Side-chain swaps in a nanobody against a Desulfoluna phage tail assembly chaperone

The starting design is a 122-residue nanobody (VHH) that rests its three CDR loops and part of its framework against the target, phage tail assembly chaperone protein E (or 41 or 14) from Desulfoluna, possibly one domain of it.

Target sequence: MEIKLKKAITFEGKEIKTINLDLEGLTGEDMAQAEREYFATGGHPVVPLLTSSGFCAVLASRATDLPFEAIRALPIKDCHRVVSETQAFLLDTES

Starting binder: QVQLVESGGGLVQAGGSLRLSCAASGSTSSIYMTGWYRQAPGKQRELVAVITRYGTTWYADSVEGRSTISSDNAKNTVYLQLSSLKPEDTAVYYCNAAAPIPGLRGEYAEYWGQGTQVTVSS

In silico complex, binder last:
């Protein structure tokens, strides 16, 4: 999905006005890597981890061309939108 | 519904090892995370180790380097191998599983076993 940022950001010298959040392209390996990254940065295993906004931000970065730091540096409303879309995707077990 | 049965507890001397098993039955394909908790007398229950459906593991500092959590998906069983056991590892060990509830956004079910006693003598 394409997320239009409320405030454009600059990343690696480019102005970014939209984020392509390709949640359908995520694999089980992406989940495993996001889990490991979340724990390595001090994340605690909340049960279920799928409801953690911190975990969802890590996973969302893997569905974009942006690193985790750039996702966390988004303006709060844009960050919330990215995290919320990722969270909703993970919890939609029957669509 | 998921049912969890722990086994493998017992009395062991300090420095020894035990393998705890958590056998799951019922609707086990929905389980996302399985964790081991422990509760010593007079203390709060604490998380010891976690394994996710995707194979990622987490360990509490108190057991890191002395424990291994693993799964055998063919048997629907999660194991906790404890080694270099200390008297402070004495506790009832509980298996816990978490699964999303289909059709309920943001909801999950938690299941608990009855616990298995581990006693480490000095």
């Amino acid at each position: 999905m394409e997320i239009k940022l409320k405030k454009a950001i600059t990343f690696e010298g480019k102005e970014i006005k939209t984020i392509n959040l390709d949640l359908e392209g995520l694999t089980g390996e992406d989940m495993a890597q996001a889990e490991r990254e979340y724990f390595a940065t001090g994340g605690h295993p909340v049960v279920p981890l799928l409801t953690s906004s911190g975990f969802c931000a890590v996973l969302a970065s893997r569905a974009t061309d942006l690193p985790f730091e750039a996702i966390r540096a988004l303006p709060i409303k844009d960050c919330h939108r990215v995290v919320s879309e990722t969270q909703a995707f993970l919890l939609d077990t029957e669509s | 519904q998921v049912q969890l049965v722990e086994s493998g507890g017992g009395l062991v001397q300090a420095g020894g090892s035990l393998r705890l098993s958590c056998a799951a039955s019922g609707s086990t394909s929905s389980i996302y995370m399985t964790g081991w908790y422990r509760q010593a007398p007079g203390k709060q229950r604490e998380l010891v180790a976690v394994i996710t459906r995707y194979g990622t593991t987490w360990y509490a500092d108190s057991v890191e380097g002395r424990s291994t959590i693993s799964s055998d998906n063919a048997k629907n069983t999660v194991y906790l191998q404890l080694s270099s056991l200390k008297p402070e590892d004495t506790a009832v060990y509980y298996c816990n599983a978490a699964a999303p509830i289909p059709g309920l956004r943001g909801e999950y079910a938690e299941y608990w076993g009855q616990g298995t006693q581990v006693t480490v003598s000095s």

Numbering is sequential along each chain and follows no antibody scheme. All structures are computer-generated, and effects on binding are predicted from them rather than measured.

Binder Tyr32 in CDR1 and Thr52 and Thr56 in CDR2 hydrogen-bond to target Glu35, while binder Tyr54 lies along the same helix. Binder Trp58 covers target Phe39, His44 and Pro45, and binder Leu47 and Val50 also meet that proline. Binder Tyr32, Met33, Ala98 and Tyr108 sit against the target's Val47 to Leu49. Each design is made from the best so far, called the template, and compared with it.

Design 1. Alanine 98 to aspartate and glycine 103 to phenylalanine, in CDR3: predicted binding is far down on the template. Ala98 touches target Val47, Gly103 has no regular partner, and the variant cannot be placed reliably. A charge beside valine is plausibly costly, though the swaps are not separated.

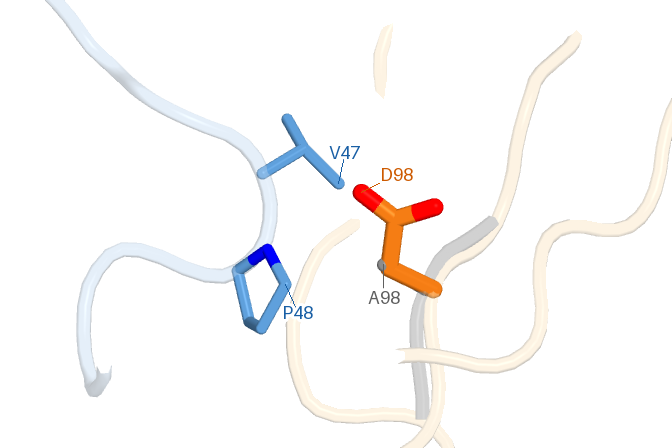
Alanine 98 to aspartate, overlaid on the earlier pose near target Val47 and Pro48, with the old side chain gray, the new one orange and target residues blue. Dashes in these pictures mark polar contacts in a single prediction; the text goes by what most predictions agree on, which may be fewer bonds.

Design 2. With methionine 33 to leucine in CDR1 and valine 50 to isoleucine in CDR2, modelled recognition of the target is poorer. Position 33 trades target Leu49 for Val47, while Ile50 keeps target Pro45 and adds Phe39. Both stay hydrophobic, so shape may be the difficulty.

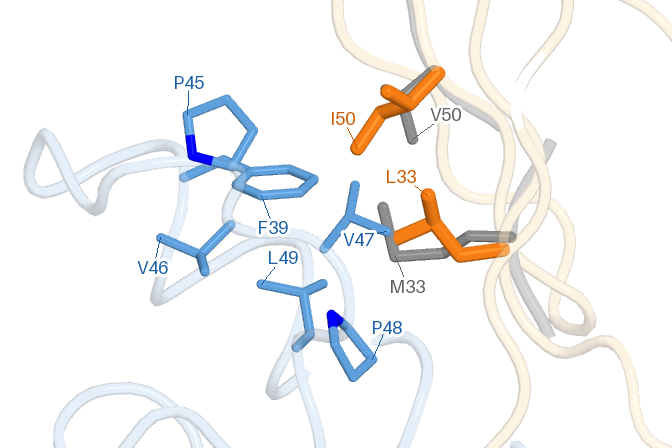
Methionine 33 to leucine and valine 50 to isoleucine, near target Phe39, Pro45, Val47 and Leu49.

Design 3. Threonine 56 to valine and tryptophan 58 to tyrosine, in CDR2. Predicted outcome: a large loss of affinity. No dependable pose emerges. Valine lacks the hydroxyl that bonds to target Glu35, and tyrosine offers target Phe39 and Pro45 a smaller ring; either could matter.

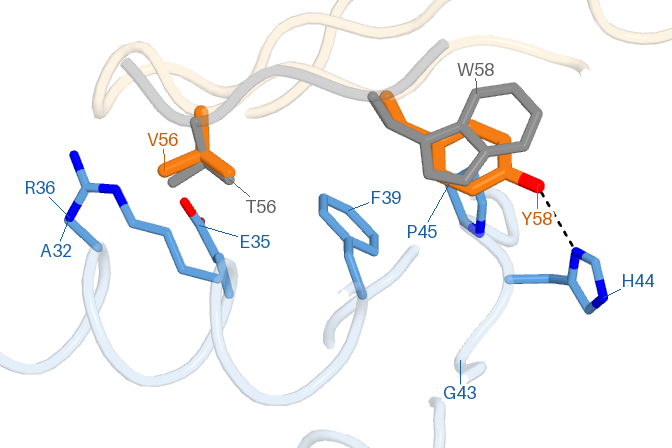
Threonine 56 to valine and tryptophan 58 to tyrosine, near target Glu35, Phe39, His44 and Pro45.

Design 4. The mutant with threonine 56 to tyrosine and proline 100 to histidine should bind far less avidly than the template. Its placement is uncertain. Pro100 in CDR3 has no lasting contact, whereas Thr56 fits against target Glu35, Arg36 and Phe39, where a ring may be too bulky.

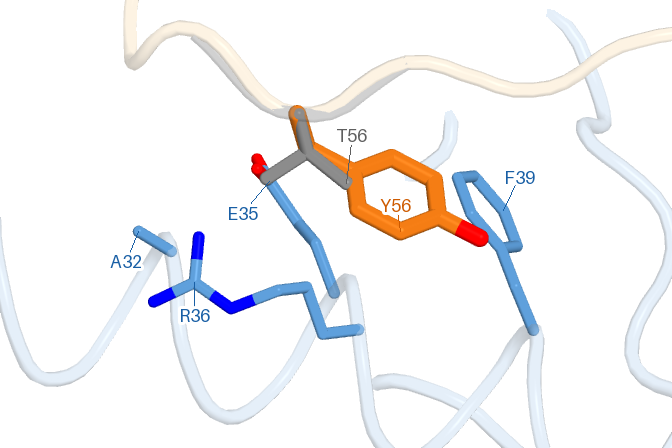
Threonine 56 to tyrosine, overlaid on the earlier pose near target Glu35, Arg36 and Phe39.

Design 5. Glutamate 107 to serine and glutamate 110 to glutamine, in CDR3: predicted binding is up, and this becomes the template. Neither position steadily touches the target before or after, and binder Met33 leaves target Leu49, so contacts do not explain the gain. Shedding negative charge may ease the approach to the target's acidic Asp92 and Glu94.

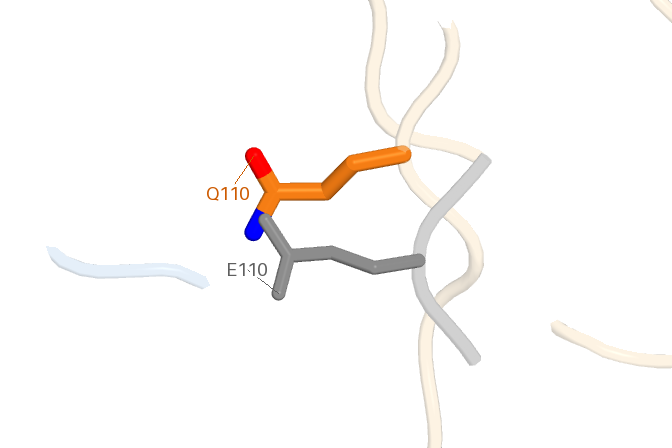
Glutamate 110 to glutamine, with no target residue near enough to draw.

Design 6. With valine 50 to isoleucine and alanine 98 to glycine, modelled recognition is poorer. Position 50 moves from target Pro45 to Phe39, and position 98 lets go of target Val47. The binder shifts, its Tyr32 bonding to target Glu35 in place of the Leu49 backbone it holds in this template.

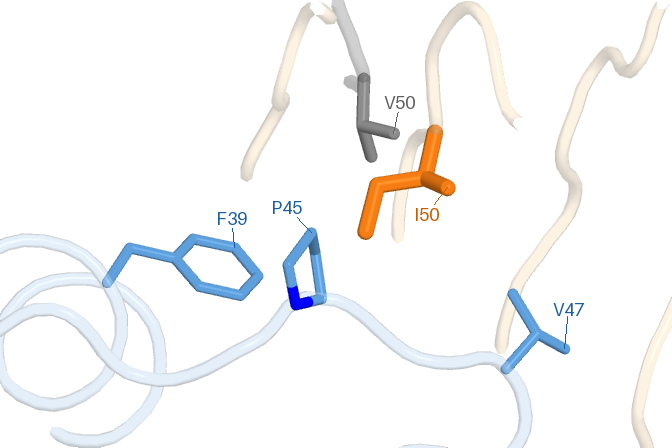
Valine 50 to isoleucine, near target Phe39, Pro45 and Val47.

Design 7. Isoleucine 101 to valine and glycine 106 to alanine, in CDR3. Predicted outcome: a loss of affinity. Ile101 has no steady partner, and Val101 and Ala106 only graze target Thr93 and Leu91, respectively. As the pose moves, hydrogen bonds to target Glu94 from binder Tyr108 and the Gly106 backbone disappear, which may be the cost.

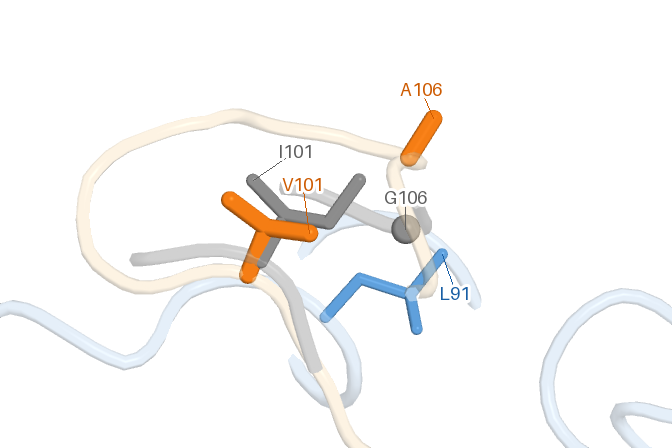
Glycine 106 to alanine and isoleucine 101 to valine near target Leu91, with the old binder overlaid on the new pose.

Design 8. The mutant with valine 50 to isoleucine and isoleucine 101 to valine should bind much less avidly than the template. Ile50 again leaves target Pro45 for Phe39, and Val101 brushes target Thr93. In the shifted pose binder Trp58 loses target His44, suggesting a looser hold on that loop.

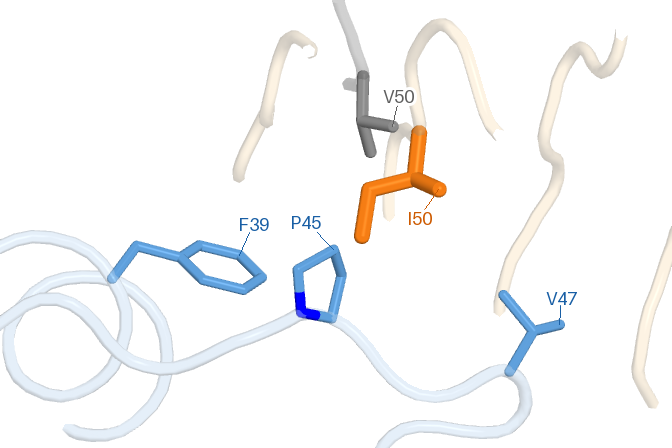
Valine 50 to isoleucine, beside target Phe39, Pro45 and Val47.

Design 9. Valine 50 to isoleucine and leucine 104 to arginine: predicted binding is sharply down. Val50 rests on target Pro45, while Leu104 in CDR3 has no consistent contact. The variant has no trustworthy pose, leaving the cause open.

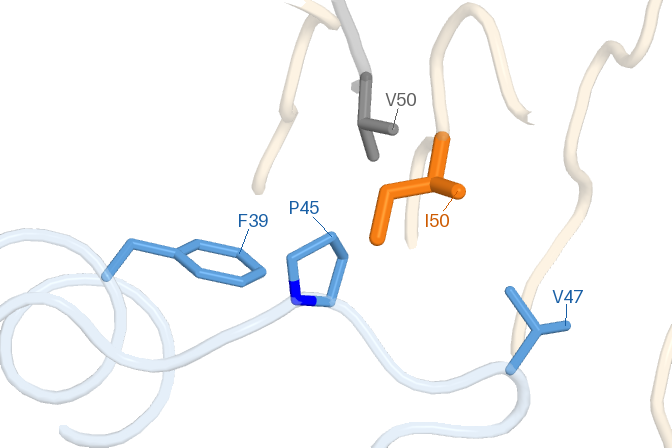
Valine 50 to isoleucine, with target Phe39, Pro45 and Val47.

Design 10. With threonine 56 to glycine and tryptophan 58 to tyrosine, modelled recognition is poorer. Tyr58 retains target Phe39, His44 and Pro45. Gly56 bonds to target Glu35 through its backbone but gives up threonine's packing against Glu35, Arg36 and Phe39. Less buried surface at either position could explain the drop.

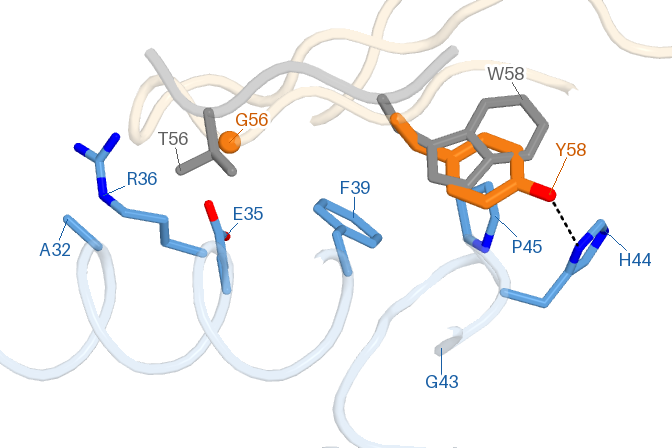
Tryptophan 58 to tyrosine and threonine 56 to glycine, near target Glu35, Arg36, Phe39 and Pro45.

Design 11. Methionine 33 to tryptophan and tryptophan 58 to glutamine. Predicted outcome: a steep loss of affinity. Both template residues touch target Pro45, and the variant finds no convincing placement. Glutamine removes an aromatic face suited to target Phe39 and Pro45, while Trp33 may crowd the loop.

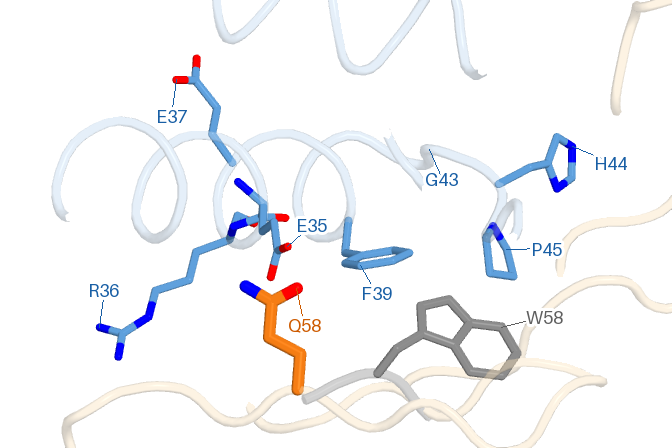
Tryptophan 58 to glutamine, near target Phe39, His44 and Pro45.

Design 12. The mutant with tryptophan 58 to tyrosine and arginine 105 to glycine should bind far less avidly. Its pose is unresolved. In the template, Arg105 of CDR3 forms a salt bridge with target Asp92, bonds to the Leu91 backbone and touches Ser95. Glycine has no side chain for this, which may compound the smaller ring at 58.

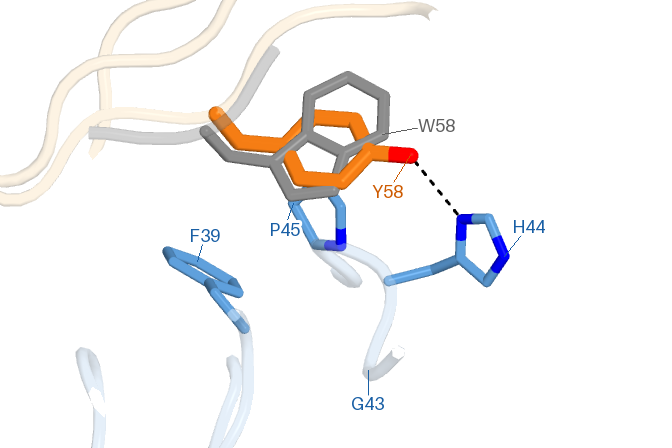
Tryptophan 58 to tyrosine, near target Phe39, Gly43, His44 and Pro45.

Design 13. Threonine 52 to serine and threonine 57 to valine, in CDR2: predicted binding is far down. Thr52 bonds to and leans on target Glu35, Thr57 skims target Phe39, and the new contacts cannot be trusted. Serine keeps the hydroxyl, so threonine's methyl may help position it, although Val57 could also be responsible.

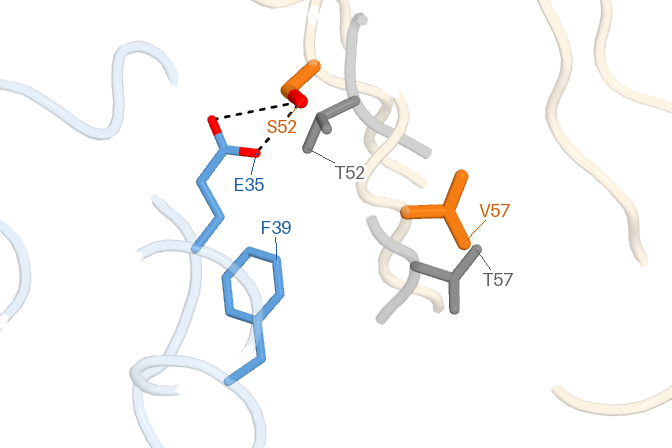
Threonine 52 to serine and threonine 57 to valine, near target Glu35 and Phe39.

Design 14. With tyrosine 32 to aspartate and methionine 33 to leucine, in CDR1, modelled recognition is much poorer. Asp32 loses tyrosine's hold on target Pro48 and the Leu49 backbone, and target Glu35 may repel it. Position 33 exchanges target Pro45 for a faint touch on Val47, and CDR3 loses hydrogen bonds to target Glu94.

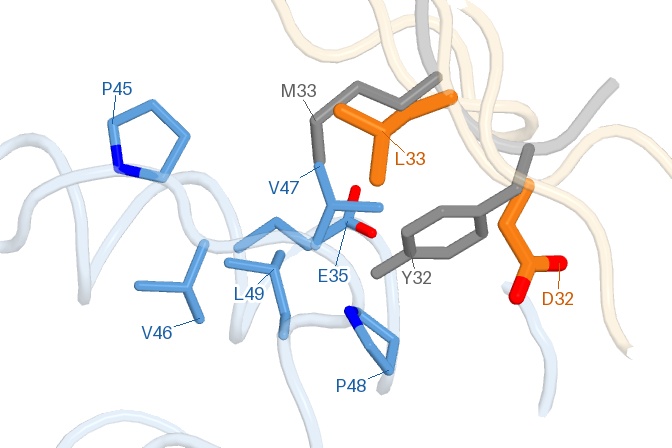
Methionine 33 to leucine and tyrosine 32 to aspartate, near target Glu35 and Pro45 through Leu49.

Design 15. Alanine 98 to glycine and glycine 106 to alanine. Predicted outcome: a gain of affinity, making this the template. Gly98 releases target Val47, and position 106 trades its backbone bond to target Glu94 for light contact with Leu91 and Asp92. The pose shifts, bringing binder Tyr32 against target Met31 and Leu49 and into a hydrogen bond with Glu35. Each swap fares worse with another partner in designs 6 and 7, despite similar Tyr32 moves, so the benefit may lie in how they reshape CDR3 together.

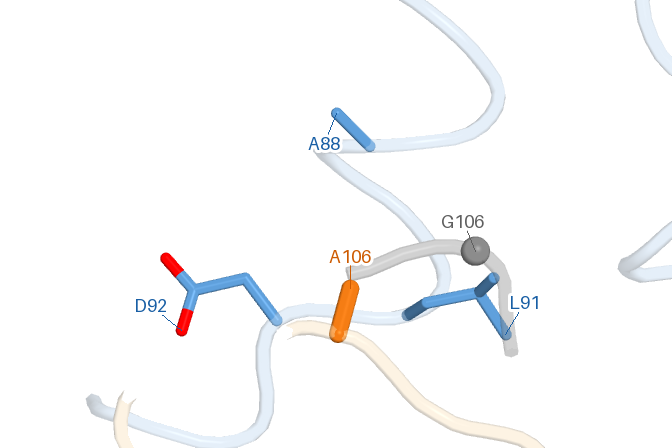
Glycine 106 to alanine near target Ala88, Leu91 and Asp92, with the old binder overlaid on the new pose.

Design 16. The mutant with valine 50 to isoleucine and isoleucine 101 to valine should bind about as well as the template, which stays. Ile50 adds target Phe39 while keeping Pro45, and position 101 still grazes target Thr93. The same pair is very costly in design 8, so its effect appears to depend on the surrounding CDR3.

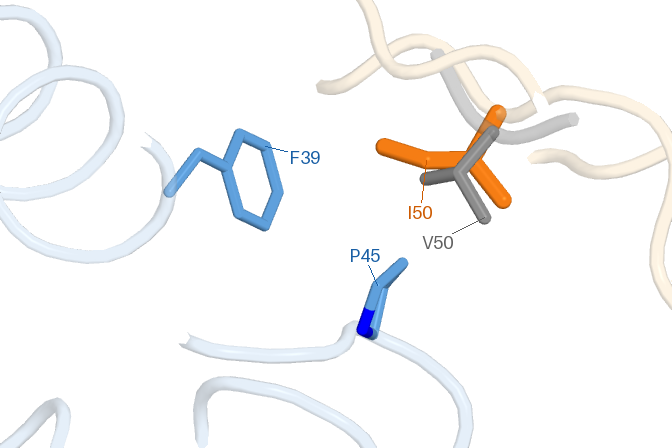
Valine 50 to isoleucine, near target Phe39 and Pro45.

Design 17. Tyrosine 54 to valine in CDR2 and alanine 106 to glycine in CDR3: predicted binding is sharply down. No reliable pose remains. Valine is probably too short to cover target Gly28, Met31, Ala32 and Glu35 as the ring does, but the second swap also removes the methyl near target Leu91.

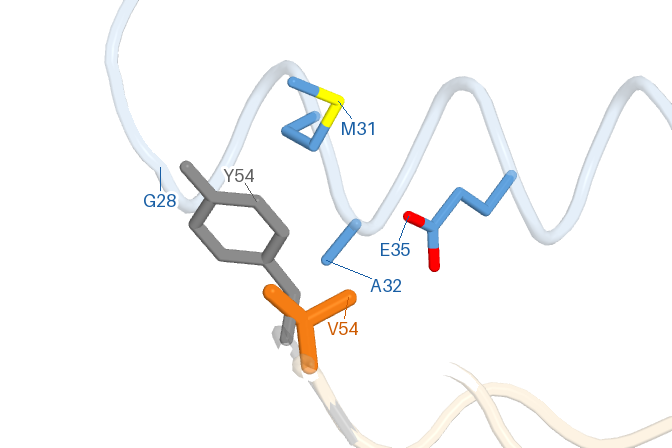
Tyrosine 54 to valine, near target Gly28, Met31, Ala32 and Glu35.

Design 18. With proline 102 to phenylalanine and tyrosine 108 to tryptophan, in CDR3, modelled recognition is much poorer. Pro102 only brushes target Thr93, whereas Phe102 presses on it and Leu91. Trp108 keeps target Pro48 and Leu50 but loses Thr51 and Leu91. The larger ring may fit badly, or the loop may need proline's stiffness.

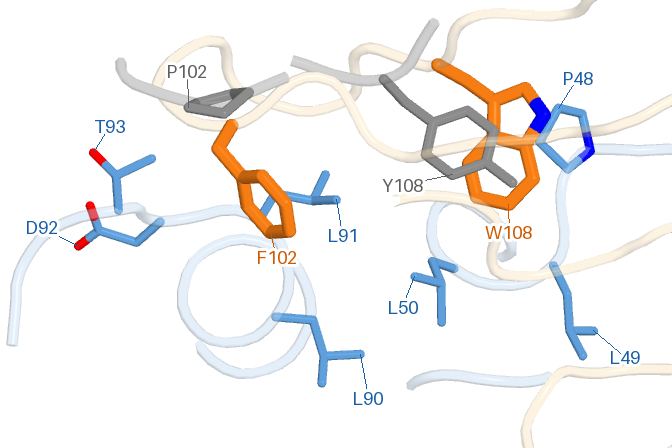
Tyrosine 108 to tryptophan and proline 102 to phenylalanine, near target Pro48, Leu50, Leu91 and Thr93.

Design 19. Tyrosine 108 to methionine and glutamine 110 to isoleucine. Predicted outcome: a large loss of affinity. Met108 holds target Pro48, Leu50 and Leu91 but drops Thr51, and Ile110 settles on target Pro48, which glutamine scarcely reaches. Binder Trp58 also loses target His44. The added hydrophobic contact seemingly cannot offset the missing ring and rearranged packing.

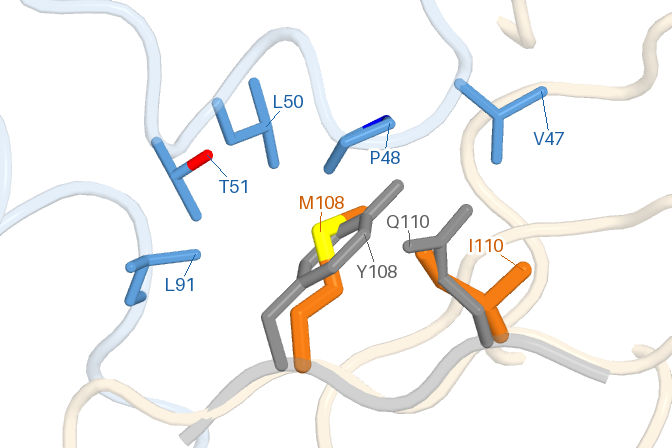
Tyrosine 108 to methionine and glutamine 110 to isoleucine, near target Pro48, Leu50, Thr51 and Leu91.

The best overall is design 15, carrying alanine 98 to glycine, glycine 106 to alanine, glutamate 107 to serine and glutamate 110 to glutamine. It is predicted to bind far better than the start, with moderate confidence in its interface.

Final binder: QVQLVESGGGLVQAGGSLRLSCAASGSTSSIYMTGWYRQAPGKQRELVAVITRYGTTWYADSVEGRSTISSDNAKNTVYLQLSSLKPEDTAVYYCNAGAPIPGLRASYAQYWGQGTQVTVSS

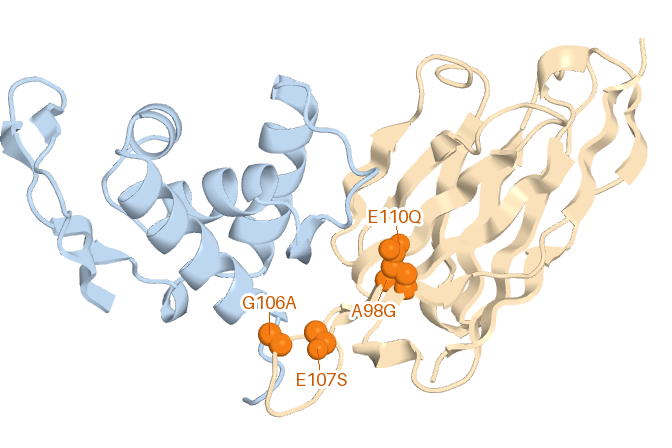
The final complex, with the target pale blue, the binder pale orange and side chains that differ from the start as orange spheres.

The predictions favor a binder that surrounds target Glu35 with hydroxyls, from Tyr32, Thr52 and Thr56, and covers the nearby hydrophobic surface with aromatic rings. Binder Tyr54 lies on the target helix from Gly28 to Glu35, Trp58 on target Phe39, His44 and Pro45, and Tyr108 on target Pro48, Leu50, Thr51 and Leu91. Nonpolar binder Met33, Leu47, Val50 and Pro100 complete the packing along the target's Pro45 to Leu50.

Predicted gains come from CDR3, through neutral residues at 107 and 110 and the pairing of Gly98 with Ala106. The predictions disfavor aspartate at 32 or 98, replacement of the contacting aromatics or threonines, even by close relatives, and usually isoleucine at 50. Because every swap comes with a partner, these preferences are firmer for the combinations than for any single residue.